# Side-chain swaps in a minibinder against a DUF1579 protein

The target was a DUF1579 domain-containing protein from Actinomycetes.

Target sequence (possibly one domain of the protein): MSESEELREKMDRLVGTWRSAGRFIGGDYVGQDWSGHDIYEWFPGERQMVHRVDVEIFGGRNEALELFTPREGSATEFDQTSFNADGTVEHALGSFDDKGRYRNDGEGIRATVTFHGPEEMRAHWEMRQPDGTWIDWMLVAFTRVGDPHIEIRSKDDHTS

Starting binder sequence: SPGIRSNSHRFALRLMIQYLKKLMKRYKEEGTEEAREAAIKAAKIVVRFAKKHGIEDLLPLIFE

A model of the two together, with the target as the first chain:
């Protein structure tokens, strides 16, 4: 099995529509919950995975569209490009570790996603402090609720 | 999960400012002491977080 095939098999674990439920366990909003959906779907040709974030967090809607691009020759790494509703574009590195966990490492915020069978995964988010230590930030539970279906809502739908 | 690399603390602060603006709007519309206290608490959190992480350049977003 090539590195490319290995990486695609690992990324396949993400494919689906997931009900997401988050809870702040550190920082300024401890005890607040949030919820929404995360959808992952291979683009035709499987050269990118499309990820839609559609959650209610901090009392407001947080939406993003992301592309995950497998790195050529890598069994573990893919580039993440996020397109936010406010027009900003952000970049991150996604990877799978030696235990098969999906890691999203940023300079001040990072996540580790652990798979619990085919129907459940959980994310542990951490936030970097000025002294360089990391504190817990959020726990998120994902439950698979269906096949992937990525919908881009019109501006009229944003008011409903 | 949101994809985050370049924004780290800036991303979190933008979300916290979004929440503060919602609470400010609620207070403007409702005028209750509870709404006022919630907005003040959130504003203090936003300012403290911005100072803690050296990103006060984002504070003007509160008024946009």
């Amino acid at each position: 099995m090539s590195e490319s095939e290995e990486l695609r098999e690992k990324m396949d674990r993400l494919v689906g529509t997931w009900r997401s439920a988050g809870r702040f366990i550190g920082g300024d909003y401890v005890g607040q919950d949030w919820s929404g959906h995360d959808i992952y779907e291979w683009f035709p040709g499987e050269r990118q995975m499309v990820h839609r974030v559609d959650v209610e967090i901090f009392g407001g809607r947080n939406e993003a569209l992301e592309l995950f691009t497998p790195r050529e020759g890598s069994a573990t790494e893919f580039d993440q490009t996020s397109f936010n509703a406010d027009g900003t574009v952000e970049h991150a590195l996604g990877s799978f570790d030696d235990k098969g966990r999906y890691r999203n490492d940023g300079e001040g915020i990072r996540a580790t996603v652990t798979f619990h069978g085919p129907e459940e995964m959980r994310a542990h988010w951490e936030m970097r402090q000025p002294d360089g230590t990391w504190i817990d930030w959020m726990l998120v539970a994902f439950t698979r609720v269906g096949d992937p279906h990525i919908e881009i809502r019109s501006k009229d739908d944003h008011t409903s | 999960s949101p994809g985050i690399r370049s924004n780290s603390h800036r991303f979190a602060l933008r979300l916290m400012i979004q929440y503060l603006k919602k609470l400010m709007k609620r207070y403007k519309e409702e005028g209750t002491e509870e709404a006022r206290e919630a907005a003040i608490k959130a504003a203090k959190i936003v300012v403290r977080f911005a100072k803690k992480h050296g990103i006060e350049d984002l504070l003007p977003l509160i008024f946009e």

Every structure and every effect on binding described here was computed, and none was measured.

## Round 1: Ile4Leu and His9Trp

Given Ile4Leu and His9Trp, predicted binding dropped relative to the starting design, which remained the reference. Ile4, in the binder's N-terminal loop, had only grazed target Trp125. His9, in helix 1, had rested against target Gly108, Met127 and Arg128 and hydrogen-bonded to the Arg128 backbone.

The variant could not be placed reliably on the target. A bulky tryptophan may have been unable to reproduce the histidine's fit and hydrogen bond, but neither swap was tried alone.

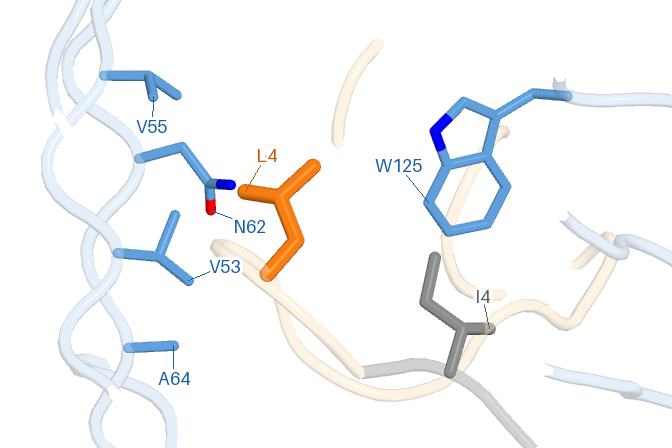
Ile4Leu near target Val53, Asn62 and Trp125, with the variant overlaid on the earlier pose (old side chain gray, new one orange, target residues blue). The close-ups each come from a single predicted structure, whose polar contacts are dashed; a bond that most other predictions lack is treated as absent in the text.

## Round 2: Ile45Lys

With Ile45Lys made, recognition of the target was predicted to continue about unaltered, and the swap was not kept. Ile45, in binder helix 2, had leaned on target Asp28 and Tyr29. Lysine still lay against Tyr29 and formed a hydrogen bond to the Asp28 backbone. Its long hydrocarbon stem can stand in for a hydrophobic side chain, which probably made this an even trade.

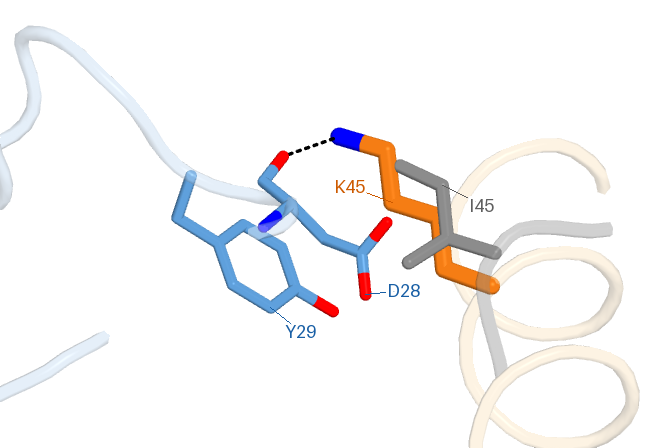
Ile45Lys beside target Asp28 and Tyr29.

## Round 3: Gly3His

Basically, Gly3His pushed predicted binding downward. Gly3, in the binder's loop, had no steady contact with the target, and the histidine version had no dependable pose, so the contacts did not explain the loss. Glycine fits tight spaces and allows backbone angles that other residues resist, and either property might have mattered.

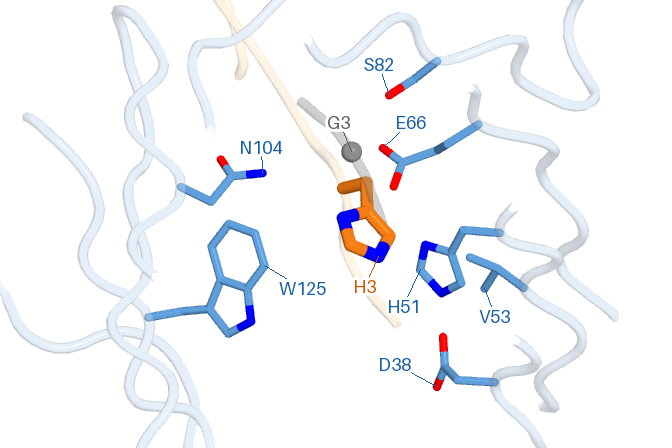
Gly3His with target Asp38, His51, Glu66 and Trp125.

## Round 4: Arg5Met and Lys52His

Following Arg5Met and Lys52His, modelled binding was reduced. Binder Arg5 had lain against His91 and Ala92 on a target strand, while Lys52, in helix 2, had hydrogen-bonded to target Gln129 and touched Pro130. The variant's position was too uncertain to read new contacts. Histidine may have lacked the reach for Gln129, although its effect could not be separated from that of the methionine.

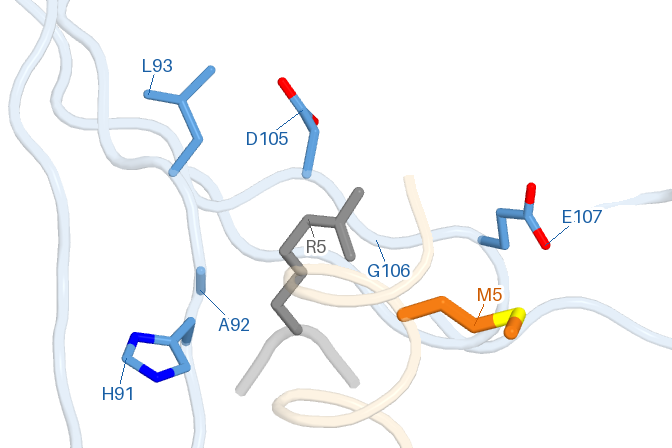
Arg5Met with target His91, Ala92 and Glu107.

## Round 5: Gln18Ser

Here Gln18Ser was examined, and predicted binding was diminished by it. Gln18, in binder helix 1, had only brushed target Gly60 and Arg61, and no trustworthy complex emerged with serine. Such a faint contact explained little. Serine favors helices less than glutamine does, so the cost could have arisen within the binder.

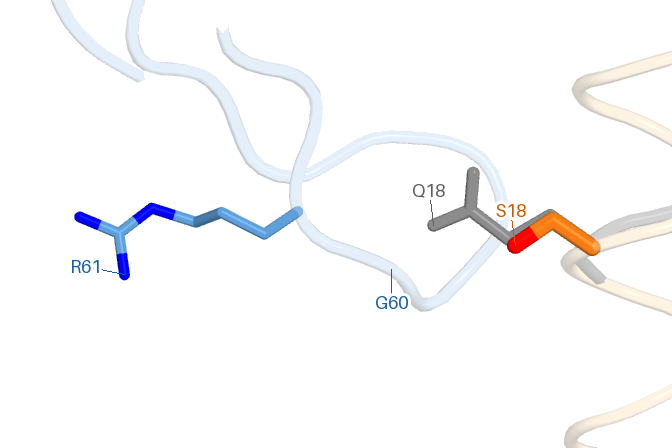
Gln18Ser near target Gly60 and Arg61, with the variant superposed on the earlier pose.

## Round 6: Phe49Leu

Computed binding to the target fell with Phe49Leu. The phenylalanine, in binder helix 2, had sat against target Met127, whereas the leucine variant found no well-defined placement. Aromatic rings pair well with methionine's polarizable sulfur, and the smaller, branched leucine may have been a poor substitute despite being hydrophobic.

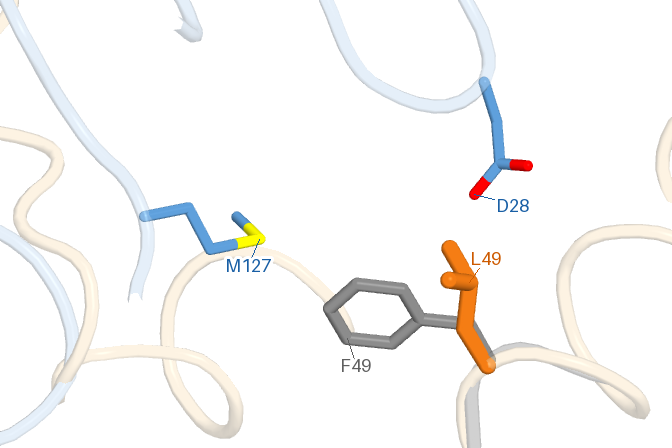
Phe49Leu near target Asp28 and Met127, with the variant overlaid on the earlier pose.

## Round 7: Tyr19Val

Once Tyr19Val was made, recognition of the target was predicted to deteriorate. Tyr19, in binder helix 1, had nestled against the rings of target Tyr29 and Phe58. With valine, the binding mode became uncertain. A short, beta-branched side chain probably could not cover that aromatic patch as tyrosine had, and it is also less comfortable in a helix.

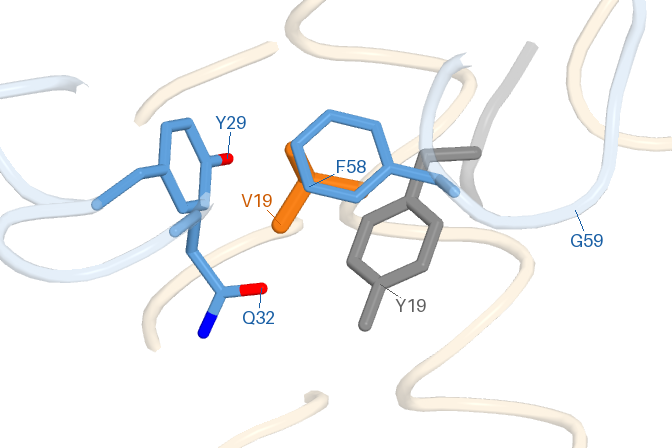
Tyr19Val with target Tyr29, Gln32, Phe58 and Gly59.

## Round 8: Ser1Thr

In short, Ser1Thr moved expected binding down. The binder's first residue had made only glancing contact with target Asp38, Tyr40, His51, Glu66 and Phe142, and the threonine version could not be positioned with confidence. The extra methyl group might have crowded the chain's tip among these strand residues, but the contacts gave no firm explanation.

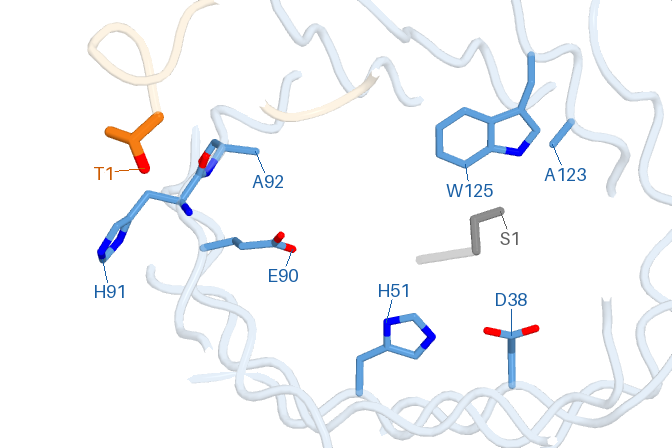
Ser1Thr with target Asp38, His51 and Trp125, the variant placed on the earlier pose.

## Round 9: Arg48His

After Arg48His, predicted binding was weaker. Arg48, in binder helix 2, had just reached target Asp28, and the variant gave no reliable picture of the interface. Histidine is shorter and mostly uncharged at neutral pH, so a lost attraction to the aspartate was one plausible cause.

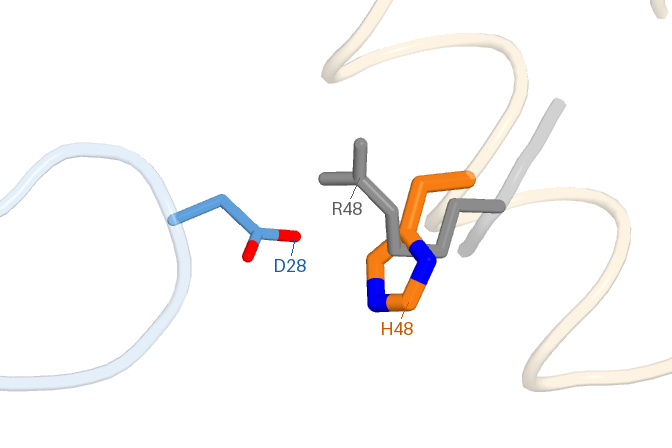
Arg48His beside target Asp28.

## Round 10: Asn7Tyr and Ser8Asn

This round examined Asn7Tyr with Ser8Asn, and modelled binding was diminished by the pair. In the binder's loop, Asn7 had touched and hydrogen-bonded to target Glu90, and Ser8 had sat against target Gly108. No convincing pose remained afterward. Both swaps added bulk and may have disturbed a close polar fit, though neither could be blamed individually. The starting design was still the reference.

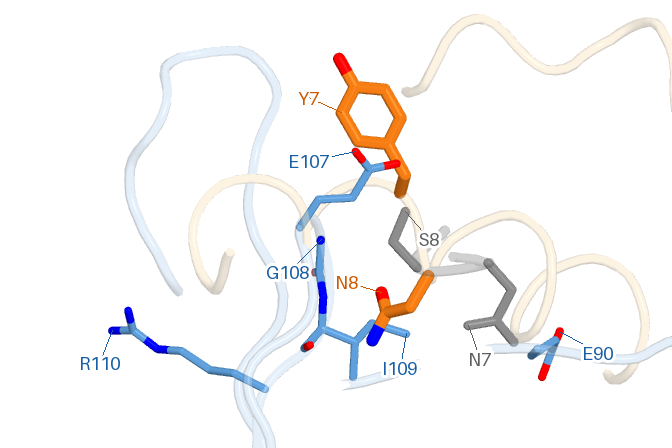
Asn7Tyr and Ser8Asn near target Glu90, Glu107 and Gly108, with the variant overlaid on the earlier pose.

## Round 11: Arg5Gly and Lys22Arg

Given Arg5Gly and Lys22Arg, predicted binding rose sharply, and this variant became the reference. Binder position 5 left target His91 and Ala92, and the glycine lay lightly against Val53, Ala64, Glu66, Ser82 and Asn84. In helix 1, Lys22 had touched target Gly59 and hydrogen-bonded to its backbone, whereas Arg22 rested on Gly60.

The binder's tip gained contacts too. The Ser1 backbone hydrogen-bonded to target Glu66, and Pro2 met target Tyr102 and Phe142. A small, flexible glycine may have let the loop settle against the target's strands, but the gain could be credited only to the pair.

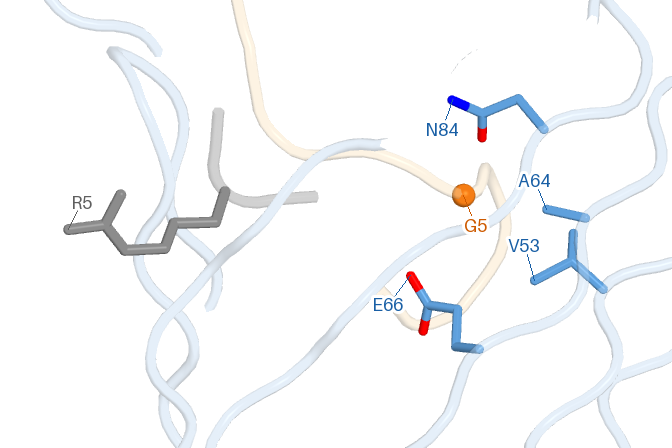
Arg5Gly with target Val53, Ala64, Glu66 and Asn84, the old binder overlaid on the new pose.

## Round 12: Tyr19Phe

With Tyr19Phe made in the new reference, recognition was predicted to deteriorate severely. Binder Tyr19 had lain against target Tyr29 and Phe58, and removing just its hydroxyl left no credible bound arrangement. No hydrogen bond had been assigned to that hydroxyl, so the contacts did not account for the size of the loss. An aromatic ring alone was apparently insufficient.

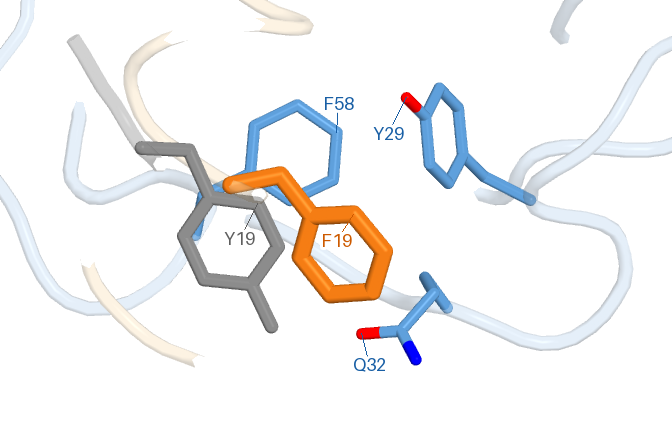
Tyr19Phe with target Tyr29, Gln32 and Phe58.

## Round 13: Tyr19Leu

Put simply, Tyr19Leu drove computed binding far downward. Leucine still touched target Tyr29 and Phe58, but contacts shifted elsewhere. Binder Ser6 came away from target Glu90, while Ser8 lost its packing and His9 its backbone hydrogen bond with target Glu107.

New contacts from binder Asn7 to target Gly106 and from Arg22 to the target's Gly59 backbone did not compensate. Taken with the valine and phenylalanine results, this suggested that the whole tyrosine side chain helped seat the binder.

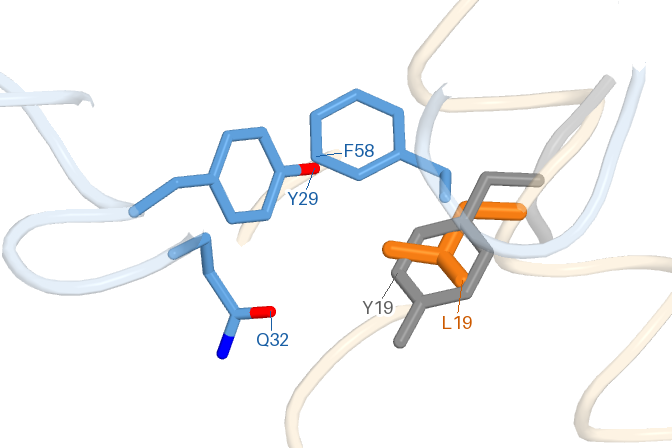
Tyr19Leu beside target Tyr29, Gln32 and Phe58.

## Round 14: Ser1Leu

Following Ser1Leu, predicted binding was reduced. Leucine kept the serine's contact with target Trp125 but lost the backbone hydrogen bond to Glu66. Binder Pro2 and Ile4 also parted from target Trp125 and Trp34, respectively. Binder Asn7 moved its backbone pairing from target Glu107 to Ile109 and touched Gly106. As with threonine, a larger first residue seemed to suit the loop poorly.

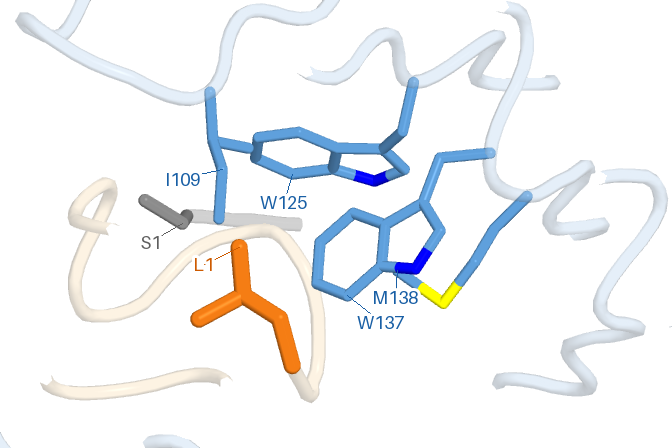
Ser1Leu near target Ile109, Trp125, Trp137 and Met138, with the old binder superposed on the new pose.

## Round 15: Ala12Phe

Here Ala12Phe was examined. Modelled binding was enhanced by it, and the swap joined the reference. Ala12, in binder helix 1, had reached only target Trp137. Phenylalanine kept that contact and added Phe24, Tyr29, Phe58 and Met127, probably filling a largely aromatic hollow that a methyl group had left open. Elsewhere, binder Arg22 gained a hydrogen bond to the target's Phe58 backbone, and Ile4 lost contact with target Trp125.

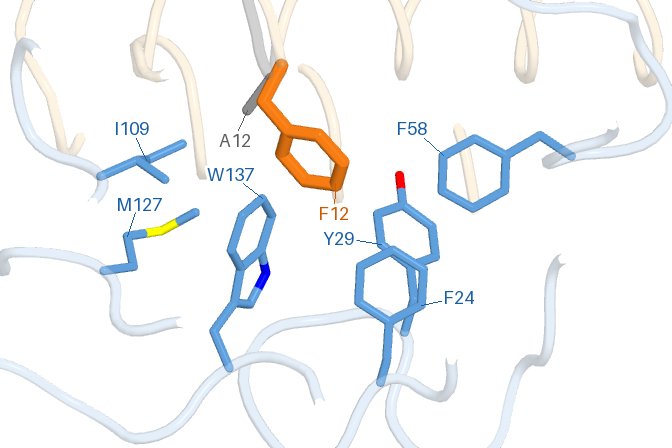
Ala12Phe among target Phe24, Tyr29, Phe58, Met127 and Trp137.

## Round 16: Ser6Val

Predicted binding rose with Ser6Val, which was carried into the reference. Ser6, in the binder's loop, had touched and hydrogen-bonded to target Glu90, whereas valine lay against target Ile109. The binder's Ser1 backbone gained a hydrogen bond to target Asn104, and Pro2 reached Asn104 and Val113.

In exchange, binder Ile4 left target Trp137, and Asn7 left target Ile109 and Trp125. A hydrophobic partner for Ile109, together with the reseated tip, apparently outweighed these losses and the serine's hydrogen bond.

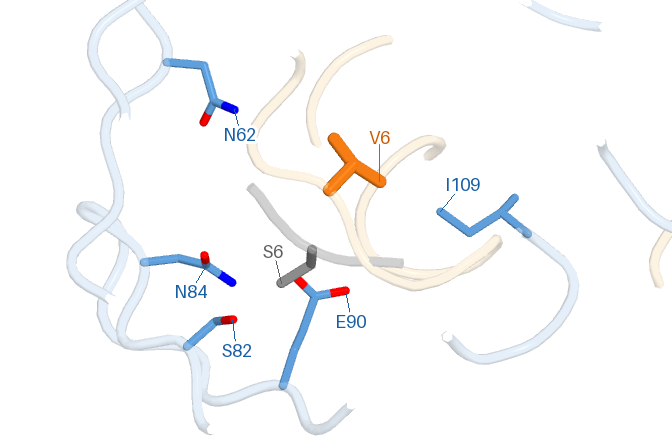
Ser6Val with target Asn62, Glu90 and Ile109.

## Round 17: Asn7Trp and Tyr19Ile

With Asn7Trp and Tyr19Ile in place, recognition was expected to deteriorate greatly, and the reference stood. Binder Asn7 had hydrogen-bonded to target Glu66, Ser82 and Asn104, and through its backbone to Glu90. Of these bonds, tryptophan kept only the one to Glu66, although it retained the backbone pairing with Glu107 and added packing against Gln80 and Ser82.

Binder Ile19 touched target Phe58 but no longer Tyr29, and Ser1 and Pro2 lost their hold on target Asn104. Either swap could have hurt, and since other replacements of Tyr19 had fared badly alone, the tryptophan's share was unclear.

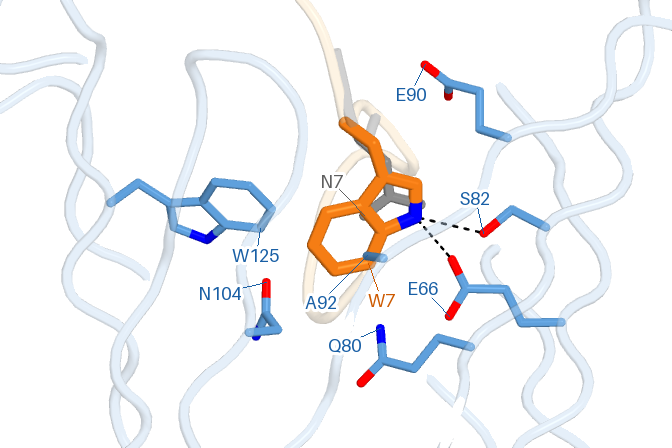
Asn7Trp among target Glu66, Gln80, Ser82, Glu90 and Asn104.

## Round 18: Ile4Tyr and His53Leu

Basically, Ile4Tyr with His53Leu pushed predicted binding steeply downward, and neither was kept. Binder Ile4 had fitted against target Trp34, Trp125 and Met138. Tyrosine held those contacts and added Ile57 and Trp137. In helix 2, His53 had skimmed target Met127 through Pro130, while leucine made no lasting contact.

Binder Met16 gained contact with target Phe58, and Lys41 with target Asp28 and Tyr29. However, the loop lost hydrogen bonds from Ser1 and Asn7 to target Asn104 and from Gly5 to target Asn62. The larger ring may have displaced the loop, though a cost from His53Leu could not be excluded.

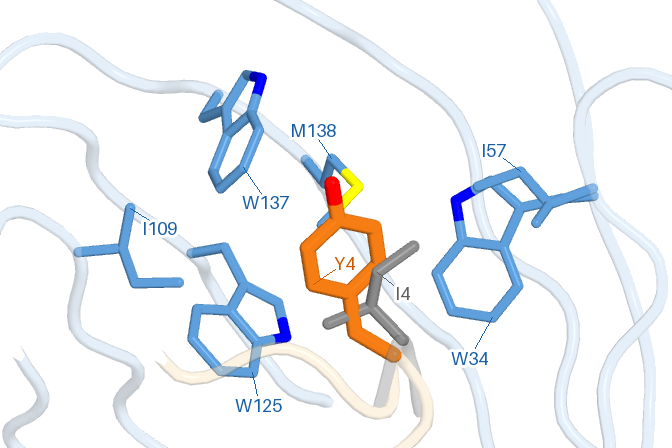
Ile4Tyr among target Trp34, Ile57, Trp125, Trp137 and Met138.

## The best design and what this target wants

The best design came from round 16 and carried Arg5Gly, Ser6Val, Ala12Phe and Lys22Arg. Its predicted binding was far better than that of the start, and its interface was modelled with confidence.

Final binder sequence: SPGIGVNSHRFFLRLMIQYLKRLMKRYKEEGTEEAREAAIKAAKIVVRFAKKHGIEDLLPLIFE

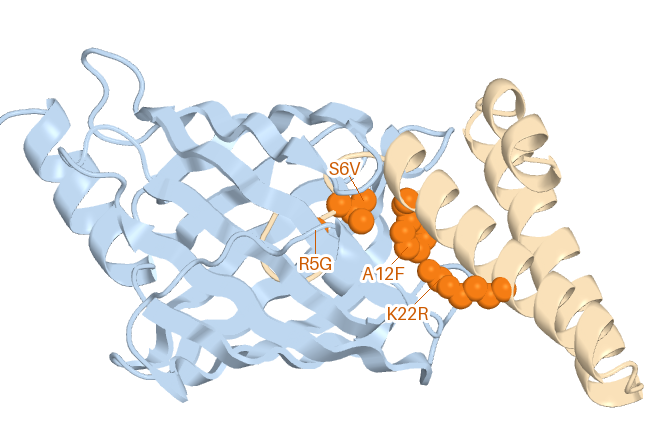
The whole final complex, with the target pale blue, the binder pale orange and the side chains that differ from the start as orange spheres.

The predictions favored an N-terminal binder loop held against the target's strands by backbone hydrogen bonds, including those to target Asp38, Asn62, Glu66, Glu90 and Asn104. Small residues suited binder positions 1 and 3, and Gly5 was favored together with Arg22. Pro2, Ile4 and Val6 supplied compact hydrophobic contacts, while Asn7 offered an amide to target Glu66, Ser82 and Asn104.

On helix 1, they favored phenylalanine at position 12, among target Phe24, Tyr29, Phe58 and Trp137. At position 19, beside target Tyr29 and Phe58, tyrosine outranked every replacement tried. Binder His9 hydrogen-bonded to the target backbone, although its importance was never tested alone. Phe11, Leu15 and Met16 added packing and Arg14 formed a salt bridge with target Asp86, but these positions were not varied.

On helix 2, the preferred residues were Arg48, which ended in a salt bridge with target Asp28, and the aromatic Phe49 against target Met127. Binder Lys52 kept its hydrogen bond to target Gln129, and position 45 accepted either isoleucine or lysine.

The predictions argued against replacing binder Tyr19, enlarging positions 1 or 3, or making Gln18Ser, Arg48His or Phe49Leu. Large aromatics at positions 4, 7 and 9 also looked unfavorable, though only in paired swaps. Overall, added hydrophobic bulk was favored at positions 6 and 12, while variants that gained packing but lost the loop's hydrogen bonds to target Asn104 were predicted to bind far less well.